# Side-chain substitutions in a nanobody directed at an HPt domain-containing protein

A leucine on one of the target's helices, close to both a glutamate and a lysine, lay at the heart of the site examined here. The target was an HPt domain-containing protein from a Gammaproteobacteria bacterium, possibly a single domain of it, and the binder was a 112-residue nanobody. All structures and effects were computed, and none was measured experimentally.

Target sequence: MNDEWGVFDLARYTENFAALDGAAQCEIWTHLQVALTEALSSFENQGLQSNMQTAHQLASALGSIGLIRAGLYFQWIEREAQIPPYASPPNQVIEGLLLRLPVLQKELLRLP

Starting nanobody: EVQLVESGGGLVQAGGSLRLSCVASGITISNYAMAWYRQPPGNERDWVATIIKERTIYADSVKGRFTVSRDNAKNTLYLQMNSLEPEDTATYYCWDGKSGIWGQGTLVTVSS

Here is the predicted structure of the unmutated complex.
Amino acid sequence: MNDEWGVFDLARYTENFAALDGAAQCEIWTHLQVALTEALSSFENQGLQSNMQTAHQLASALGSIGLIRAGLYFQWIEREAQIPPYASPPNQVIEGLLLRLPVLQKELLRLP
Amino acid sequence: EVQLVESGGGLVQAGGSLRLSCVASGITISNYAMAWYRQPPGNERDWVATIIKERTIYADSVKGRFTVSRDNAKNTLYLQMNSLEPEDTATYYCWDGKSGIWGQGTLVTVSS
Repeated sequence: MNDEWGVFDLARYTENFAALDGAAQCEIWTHLQVALTEALSSFENQGLQSNMQTAHQLASALGSIGLIRAGLYFQWIEREAQIPPYASPPNQVIEGLLLRLPVLQKELLRLP
Repeated sequence: EVQLVESGGGLVQAGGSLRLSCVASGITISNYAMAWYRQPPGNERDWVATIIKERTIYADSVKGRFTVSRDNAKNTLYLQMNSLEPEDTATYYCWDGKSGIWGQGTLVTVSS
């Protein structure tokens, strides 16, 4: 399943998290969803420069879980204090991620 | 203090319907991602549905049978469950994306 944020990097996820038990993995996914929900509010209410630490944290978390392209999007914002050329604004990206993460988590649990 | 209180669970025959409610206090639910999870007896919590703003997404196992909605005036999240199956037996939890907290849960038992 692909969306505008590219293919999920299963190898990255596996290296970082697949040895954890199911409860610990669920907590990782839940924590990322909370972080994204908080970030959505912050980006909607504050400018990009006020969100540099938020962008840093999202870039790291998204990259670690295997959503490499989404991680690079926030890394760009952290580095440049601007939206990447031709890219969606942060609120649209974050909303899309919040809808995508639960589906992706369930797909991972079904993989052999 | 944020509180989530689920209700509406009970015993129902296979093929039946139930509507679950989650009344929130200390948070305005229209501003945040909200979700339903369920925990079957002896198993881990499993994602059911997410709502953010006007957008919804469902686990494949419940698509077409379950509908999440909210009433912002009552600060209440709903889960309408139709065509219930014994496999839907679980404790159902409301989840708040801002705080990451869970309600106490409401038990749904579907008998054959």

Nanobody residues were numbered sequentially along the chain, without an antibody numbering scheme. The leucine was target Leu99, on which Ile52, Arg55 and Ile57 of the binder's CDR2 converged. Nearby, binder Lys53 formed salt bridges with target Glu44 and Glu95. From the framework, Trp47 covered target Pro102 and Val103, and Asp46 paired with target Lys106. On another helix, target Gln33 and Val34 met Trp95 of CDR3, while target Thr37 met Tyr32 of CDR1. Each variant was made from, and compared with, the best design up to that point, called the template.

1. G97I, in CDR3, improved predicted binding. The glycine had only grazed target Gln33, Val34 and Thr37, whereas the isoleucine rested against Gln33. Contact with target Thr37 also passed from binder Tyr32 to binder Lys98. A branched hydrocarbon side chain probably covered surface that glycine had left open, and may also have restrained the loop. This variant became the template.

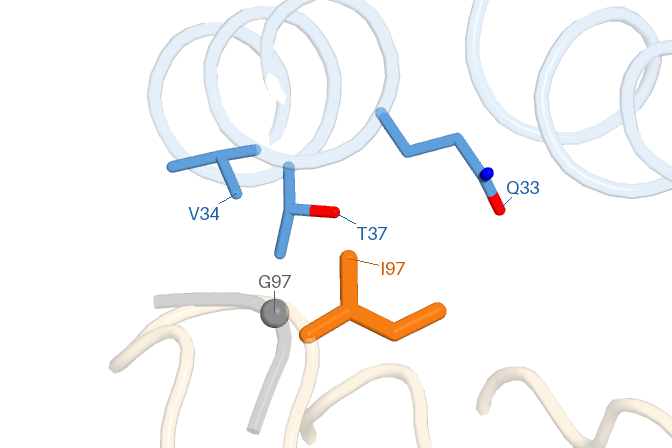
G97I beside target Gln33, Val34 and Thr37, with the old side chain in gray, the new one in orange and target residues in blue. Only one of the repeated predictions is pictured each time, with dashes for its possible hydrogen bonds; only those that persist from model to model count as bonds in the text.

2. With T56K, in CDR2, the nanobody was much less likely to bind, by the model. Thr56 had only brushed target Leu99, yet the lysine variant could not be placed reliably on the target. So marginal a contact did not explain the loss, although threonine may have supported the local backbone conformation. The template was kept.

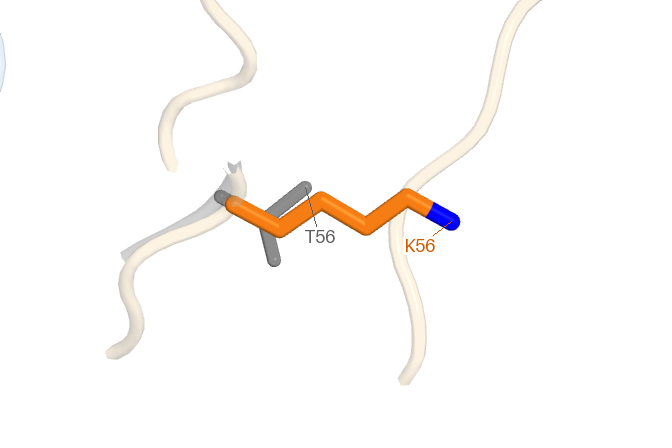
T56K, with no target residue near enough to be drawn.

3. A33L in CDR1 and R55Y in CDR2 together gave a far lower predicted affinity. Ala33 had been at the fringe of target Thr37, while Arg55 in this template lay against target Leu99 and formed a salt bridge with target Glu95. No dependable complex emerged for the variant. Leucine may have crowded the interface, or tyrosine may have been a poor replacement for a flexible cation, but the effects could not be separated. Both were discarded.

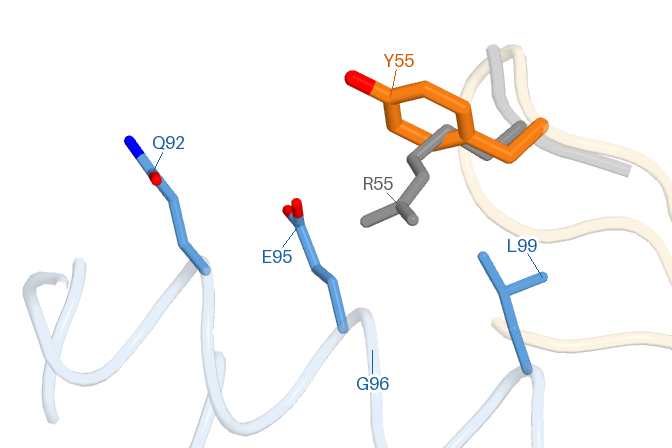
R55Y with target Gln92, Glu95, Gly96 and Leu99.

4. I97K sharply reduced predicted binding. Isoleucine had lain against target Gln33, and with lysine in its place the position of the nanobody became uncertain. Burying a charge near target Gln33 and Val34 would carry a cost in lost hydration, which may have contributed. Ile97 was retained.

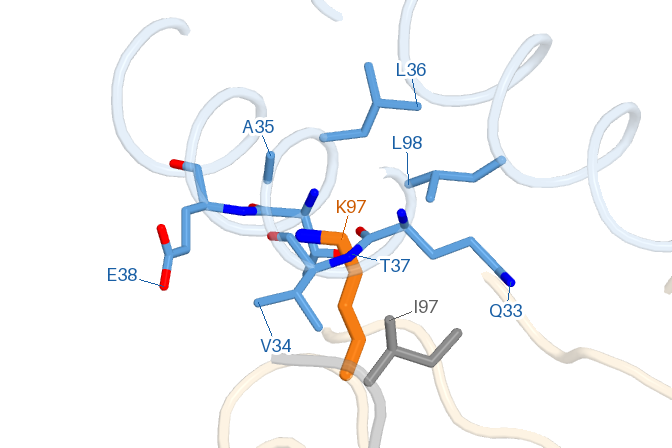
I97K, laid onto the earlier design's pose, with target Gln33 through Glu38 and Leu98.

5. Predicted affinity was also far lower for I97V. Valine kept the branching and nonpolar character of the isoleucine that met target Gln33, but no convincing binding arrangement was found. Hydrophobicity alone was evidently insufficient. The contacts did not explain so large a penalty for one carbon, especially as the starting design had accommodated glycine here. The template stood.

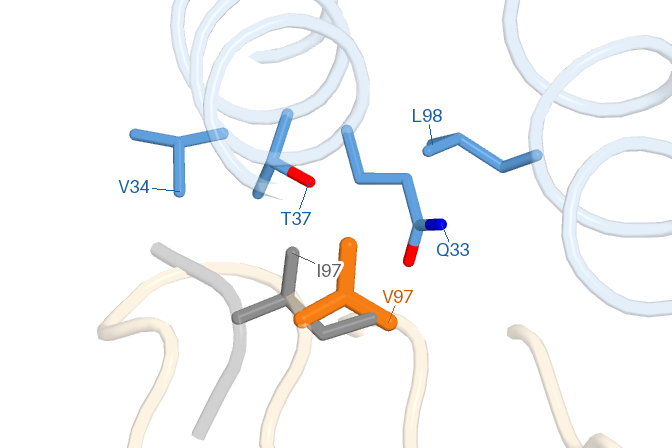
I97V with target Gln33, Val34, Thr37 and Leu98.

6. The CDR2 substitution I52R made binding much less likely, by the model. Ile52 had nestled against target Glu95, Leu98 and Leu99, and the arginine variant had no well-defined placement. Although Glu95 offered an opposite charge, the leucines made this a largely nonpolar spot, probably ill suited to a long, charged side chain. Ile52 was kept.

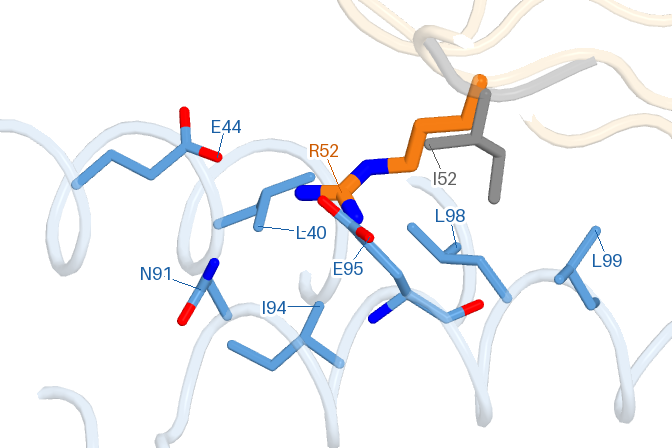
I52R, laid onto the earlier design's pose, among target Leu40, Glu44, Asn91, Ile94, Glu95, Leu98 and Leu99.

7. Combining R55G with T56K greatly reduced predicted binding. Glycine removed the side chain that had paired with target Glu95 and covered target Leu99, while lysine replaced a threonine only loosely associated with Leu99. The resulting complex could not be modelled with confidence. Because T56K had been comparably damaging alone, the effect of the glycine remained unknown. Neither was carried forward.

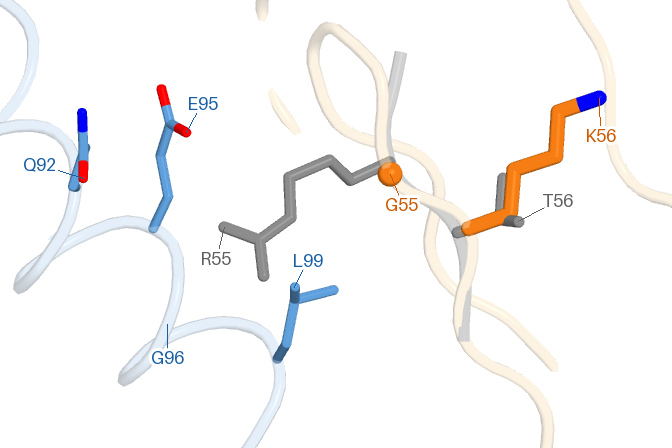
R55G and T56K, laid onto the earlier design's pose, near target Gln92, Glu95, Gly96 and Leu99.

8. I57M, in CDR2, gave a higher predicted affinity. Methionine lay across target Leu99 and Val103, as isoleucine had, and binder Trp47 gained contact with target Lys106. The unbranched, flexible side chain may have conformed better to this nonpolar surface and let the neighbouring framework settle closer. The new template carried G97I and I57M.

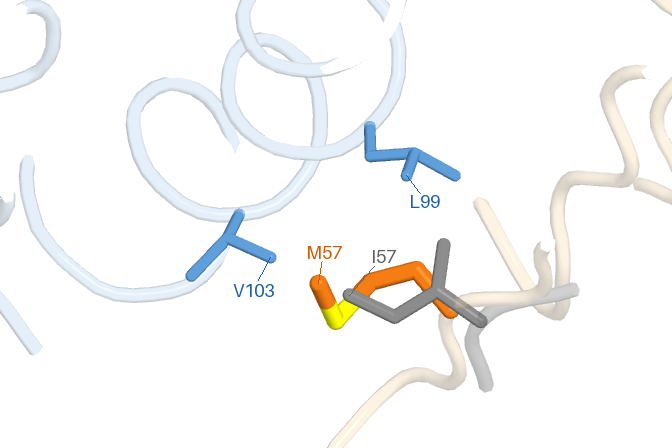
I57M with target Leu99 and Val103.

9. For K98R, in CDR3, predicted binding was strongly reduced. Both lysine and arginine leaned on target Thr37 and both were positively charged, so the contacts offered no clear explanation. The broad, flat guanidinium group may have fitted less well than lysine's compact amino group. Lys98 stayed.

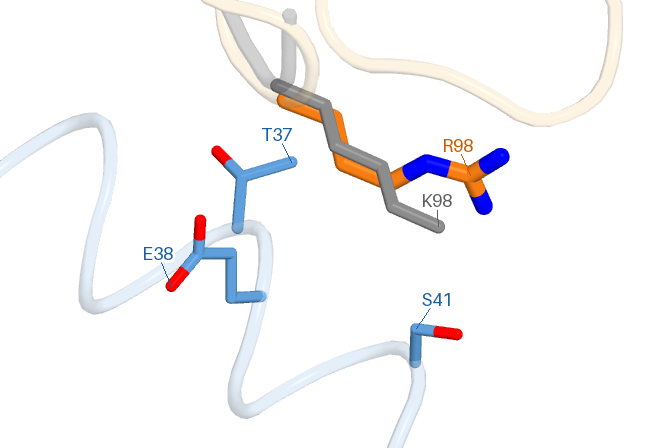
K98R with target Thr37, Glu38 and Ser41.

10. I52R, now made in the template containing Met57, again gave a far lower predicted affinity. Where isoleucine had sat against target Glu95, Leu98 and Leu99, arginine left the nanobody without a credible position. The repeated result supported the inference that this spot did not accommodate a large cation. The template was unchanged.

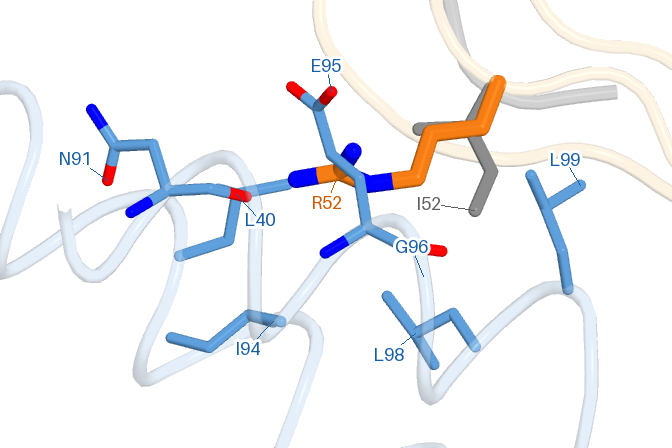
I52R, laid onto the earlier design's pose, among target Leu40, Asn91, Ile94, Glu95, Gly96, Leu98 and Leu99.

11. The M57F variant was much less likely to bind, by the model. Methionine had spanned target Leu99 and Val103, but phenylalanine yielded no trustworthy complex. Since isoleucine and methionine had both been accommodated, the bulk and rigidity of the ring were the probable obstacles. Met57 was retained.

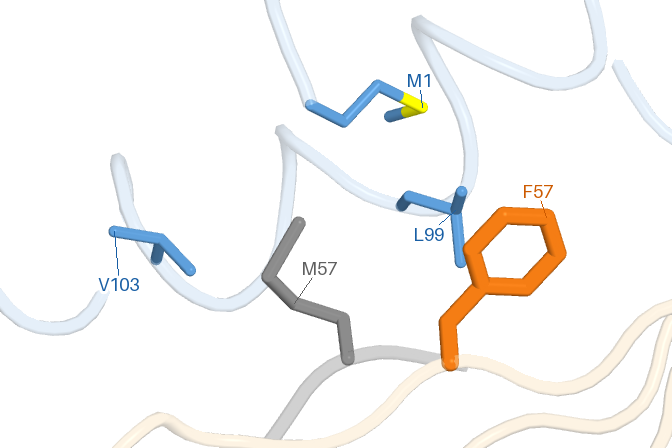
M57F with target Met1, Leu99 and Val103.

12. K53D and A59N, both in CDR2, together lowered predicted affinity by a wide margin. Lys53 had formed salt bridges with target Glu44 and Glu95, and Ala59 had abutted target Lys106. The variant's placement was unresolved. Aspartate would be expected to repel the glutamates, but the larger, polar asparagine could also have interfered, and neither was tested alone. Both were dropped.

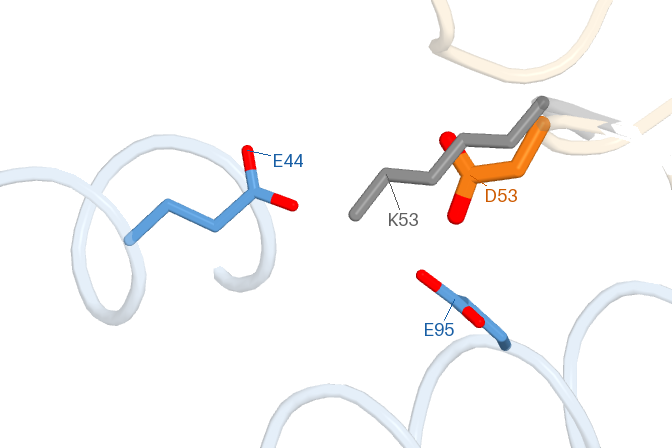
K53D, laid onto the earlier design's pose, with target Glu44 and Glu95.

13. I97D caused a large reduction in predicted binding. With a carboxylate replacing the isoleucine against target Gln33, the model did not settle on a reliable complex. Charges of both signs had now fared poorly here, as had valine, suggesting a preference for isoleucine's particular shape as well as its nonpolar character. Ile97 remained.

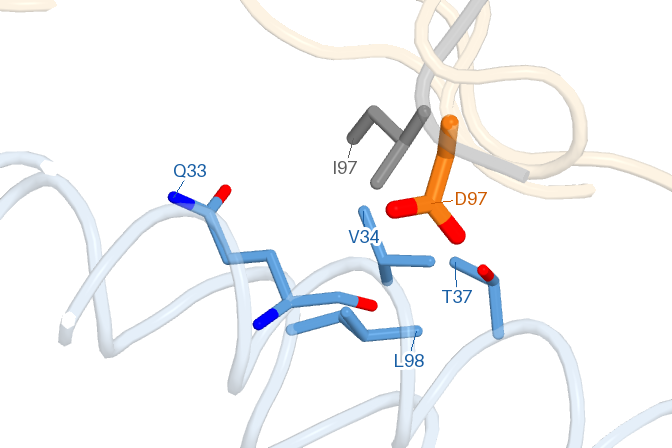
I97D, laid onto the earlier design's pose, with target Gln33, Val34, Thr37 and Leu98.

14. With I52V and R55K together, the nanobody was more likely to bind, by the model. Valine preserved the contacts with target Glu95, Leu98 and Leu99. Lysine still lay against Leu99 but lacked arginine's salt bridge to Glu95, and binder Ile97 gained contact with target Val34. The smaller side chains may have allowed a closer overall fit, though neither could be credited individually. Both joined G97I and I57M in the template.

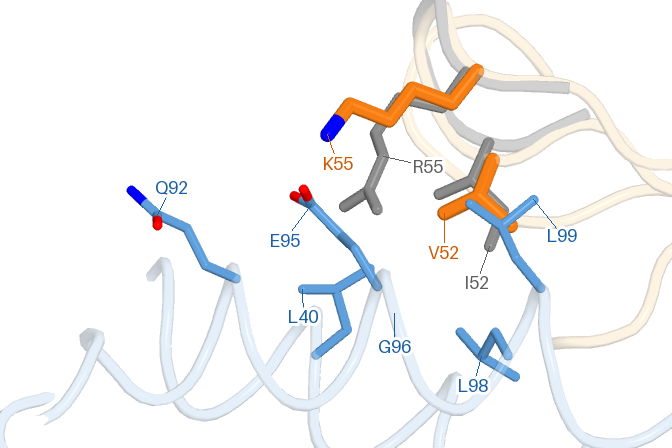
I52V and R55K with target Leu40, Gln92, Glu95, Gly96, Leu98 and Leu99.

15. K98R, repeated in this template, gave a much lower predicted affinity. Lys98 now lay along target Thr37, Glu38 and Ser41 and formed a hydrogen bond with Ser41, whereas arginine reached only Thr37. Binder Trp47 and Ala59 also lost contact with target Lys106, and binder Met57 with target Val103. These distant losses suggested that arginine shifted the whole nanobody. Lysine was kept.

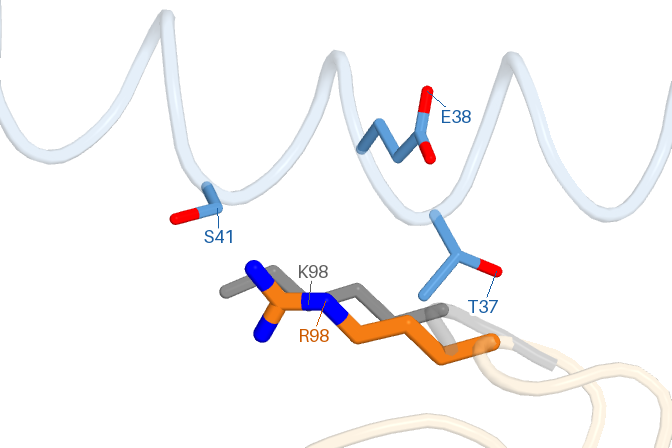
K98R beside target Thr37, Glu38 and Ser41.

16. Y32N together with K55R left predicted binding essentially unchanged. Neither tyrosine nor asparagine at binder position 32 made persistent contact with the target. Arg55 restored the salt bridge to target Glu95 and continued to cover target Leu99. Unless the substitutions offset each other, that salt bridge added little, and either cation served at position 55. The template was not replaced.

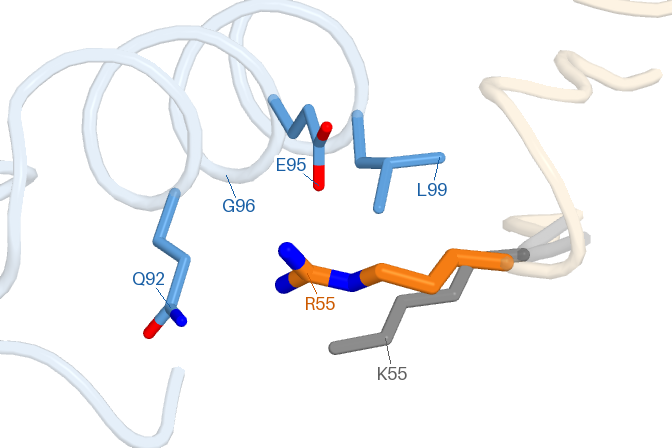
K55R with target Gln92, Glu95, Gly96 and Leu99.

17. Under K98F, predicted binding was greatly reduced. Phenylalanine still met target Thr37, Glu38 and Ser41 but could not reproduce lysine's hydrogen bond to Ser41. Binder Ile97 lost contact with target Thr37, and the easing of a like-charge approach between binder Asp60 and target Glu107 did not compensate. Together with the arginine results, this suggested that the polar patch preferred a slender side chain ending in a small hydrogen-bond donor. Lys98 was retained.

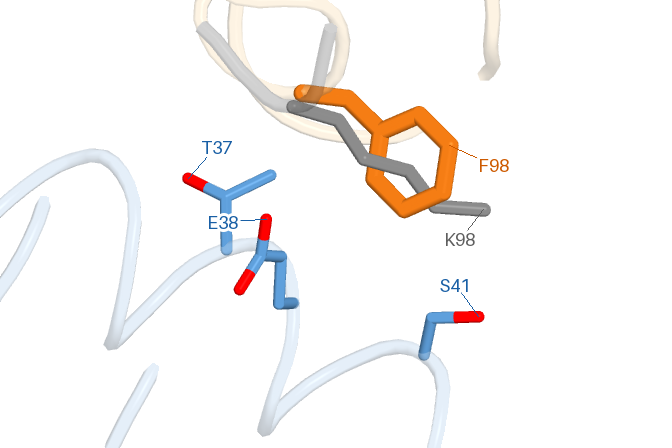
K98F with target Thr37, Glu38 and Ser41.

The best design overall was variant 14, carrying I52V, R55K, I57M and G97I. Its predicted affinity was far higher than that of the starting nanobody, and its interface was modelled with confidence.

Final nanobody: EVQLVESGGGLVQAGGSLRLSCVASGITISNYAMAWYRQPPGNERDWVATIVKEKTMYADSVKGRFTVSRDNAKNTLYLQMNSLEPEDTATYYCWDIKSGIWGQGTLVTVSS

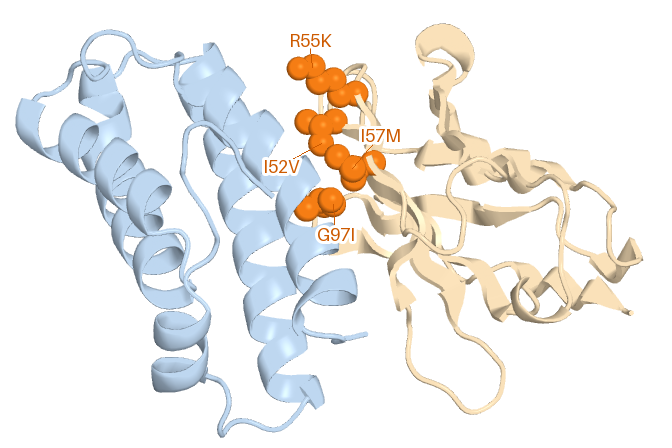
The final complex, with the target in pale blue, the binder in pale orange and side chains differing from the start as orange spheres.

The predictions favored a binder that covered target Leu98, Leu99 and Val103 with modestly sized nonpolar side chains: valine or isoleucine at position 52 and methionine at 57. At the acidic edge of this patch, the best design kept Lys53 between target Glu44 and Glu95, while either lysine or arginine appeared acceptable at binder position 55. On the other helix, the model preferred isoleucine at binder position 97, against target Gln33, Val34 and Thr37, and lysine at 98, hydrogen-bonded to target Ser41. Binder Trp95, Trp47 and the salt bridge from binder Asp46 to target Lys106 also carried the interface, although they were never varied.

The predictions argued against arginine at binder position 52, lysine at 56, phenylalanine at 57, lysine, aspartate or valine at 97, and arginine or phenylalanine at 98. The pairs A33L with R55Y and K53D with A59N were also disfavored, without an identified culprit. Overall, the modelled site rewarded close matching of side-chain shape, and preserving charge or hydrophobicity alone did not guarantee a tolerated substitution.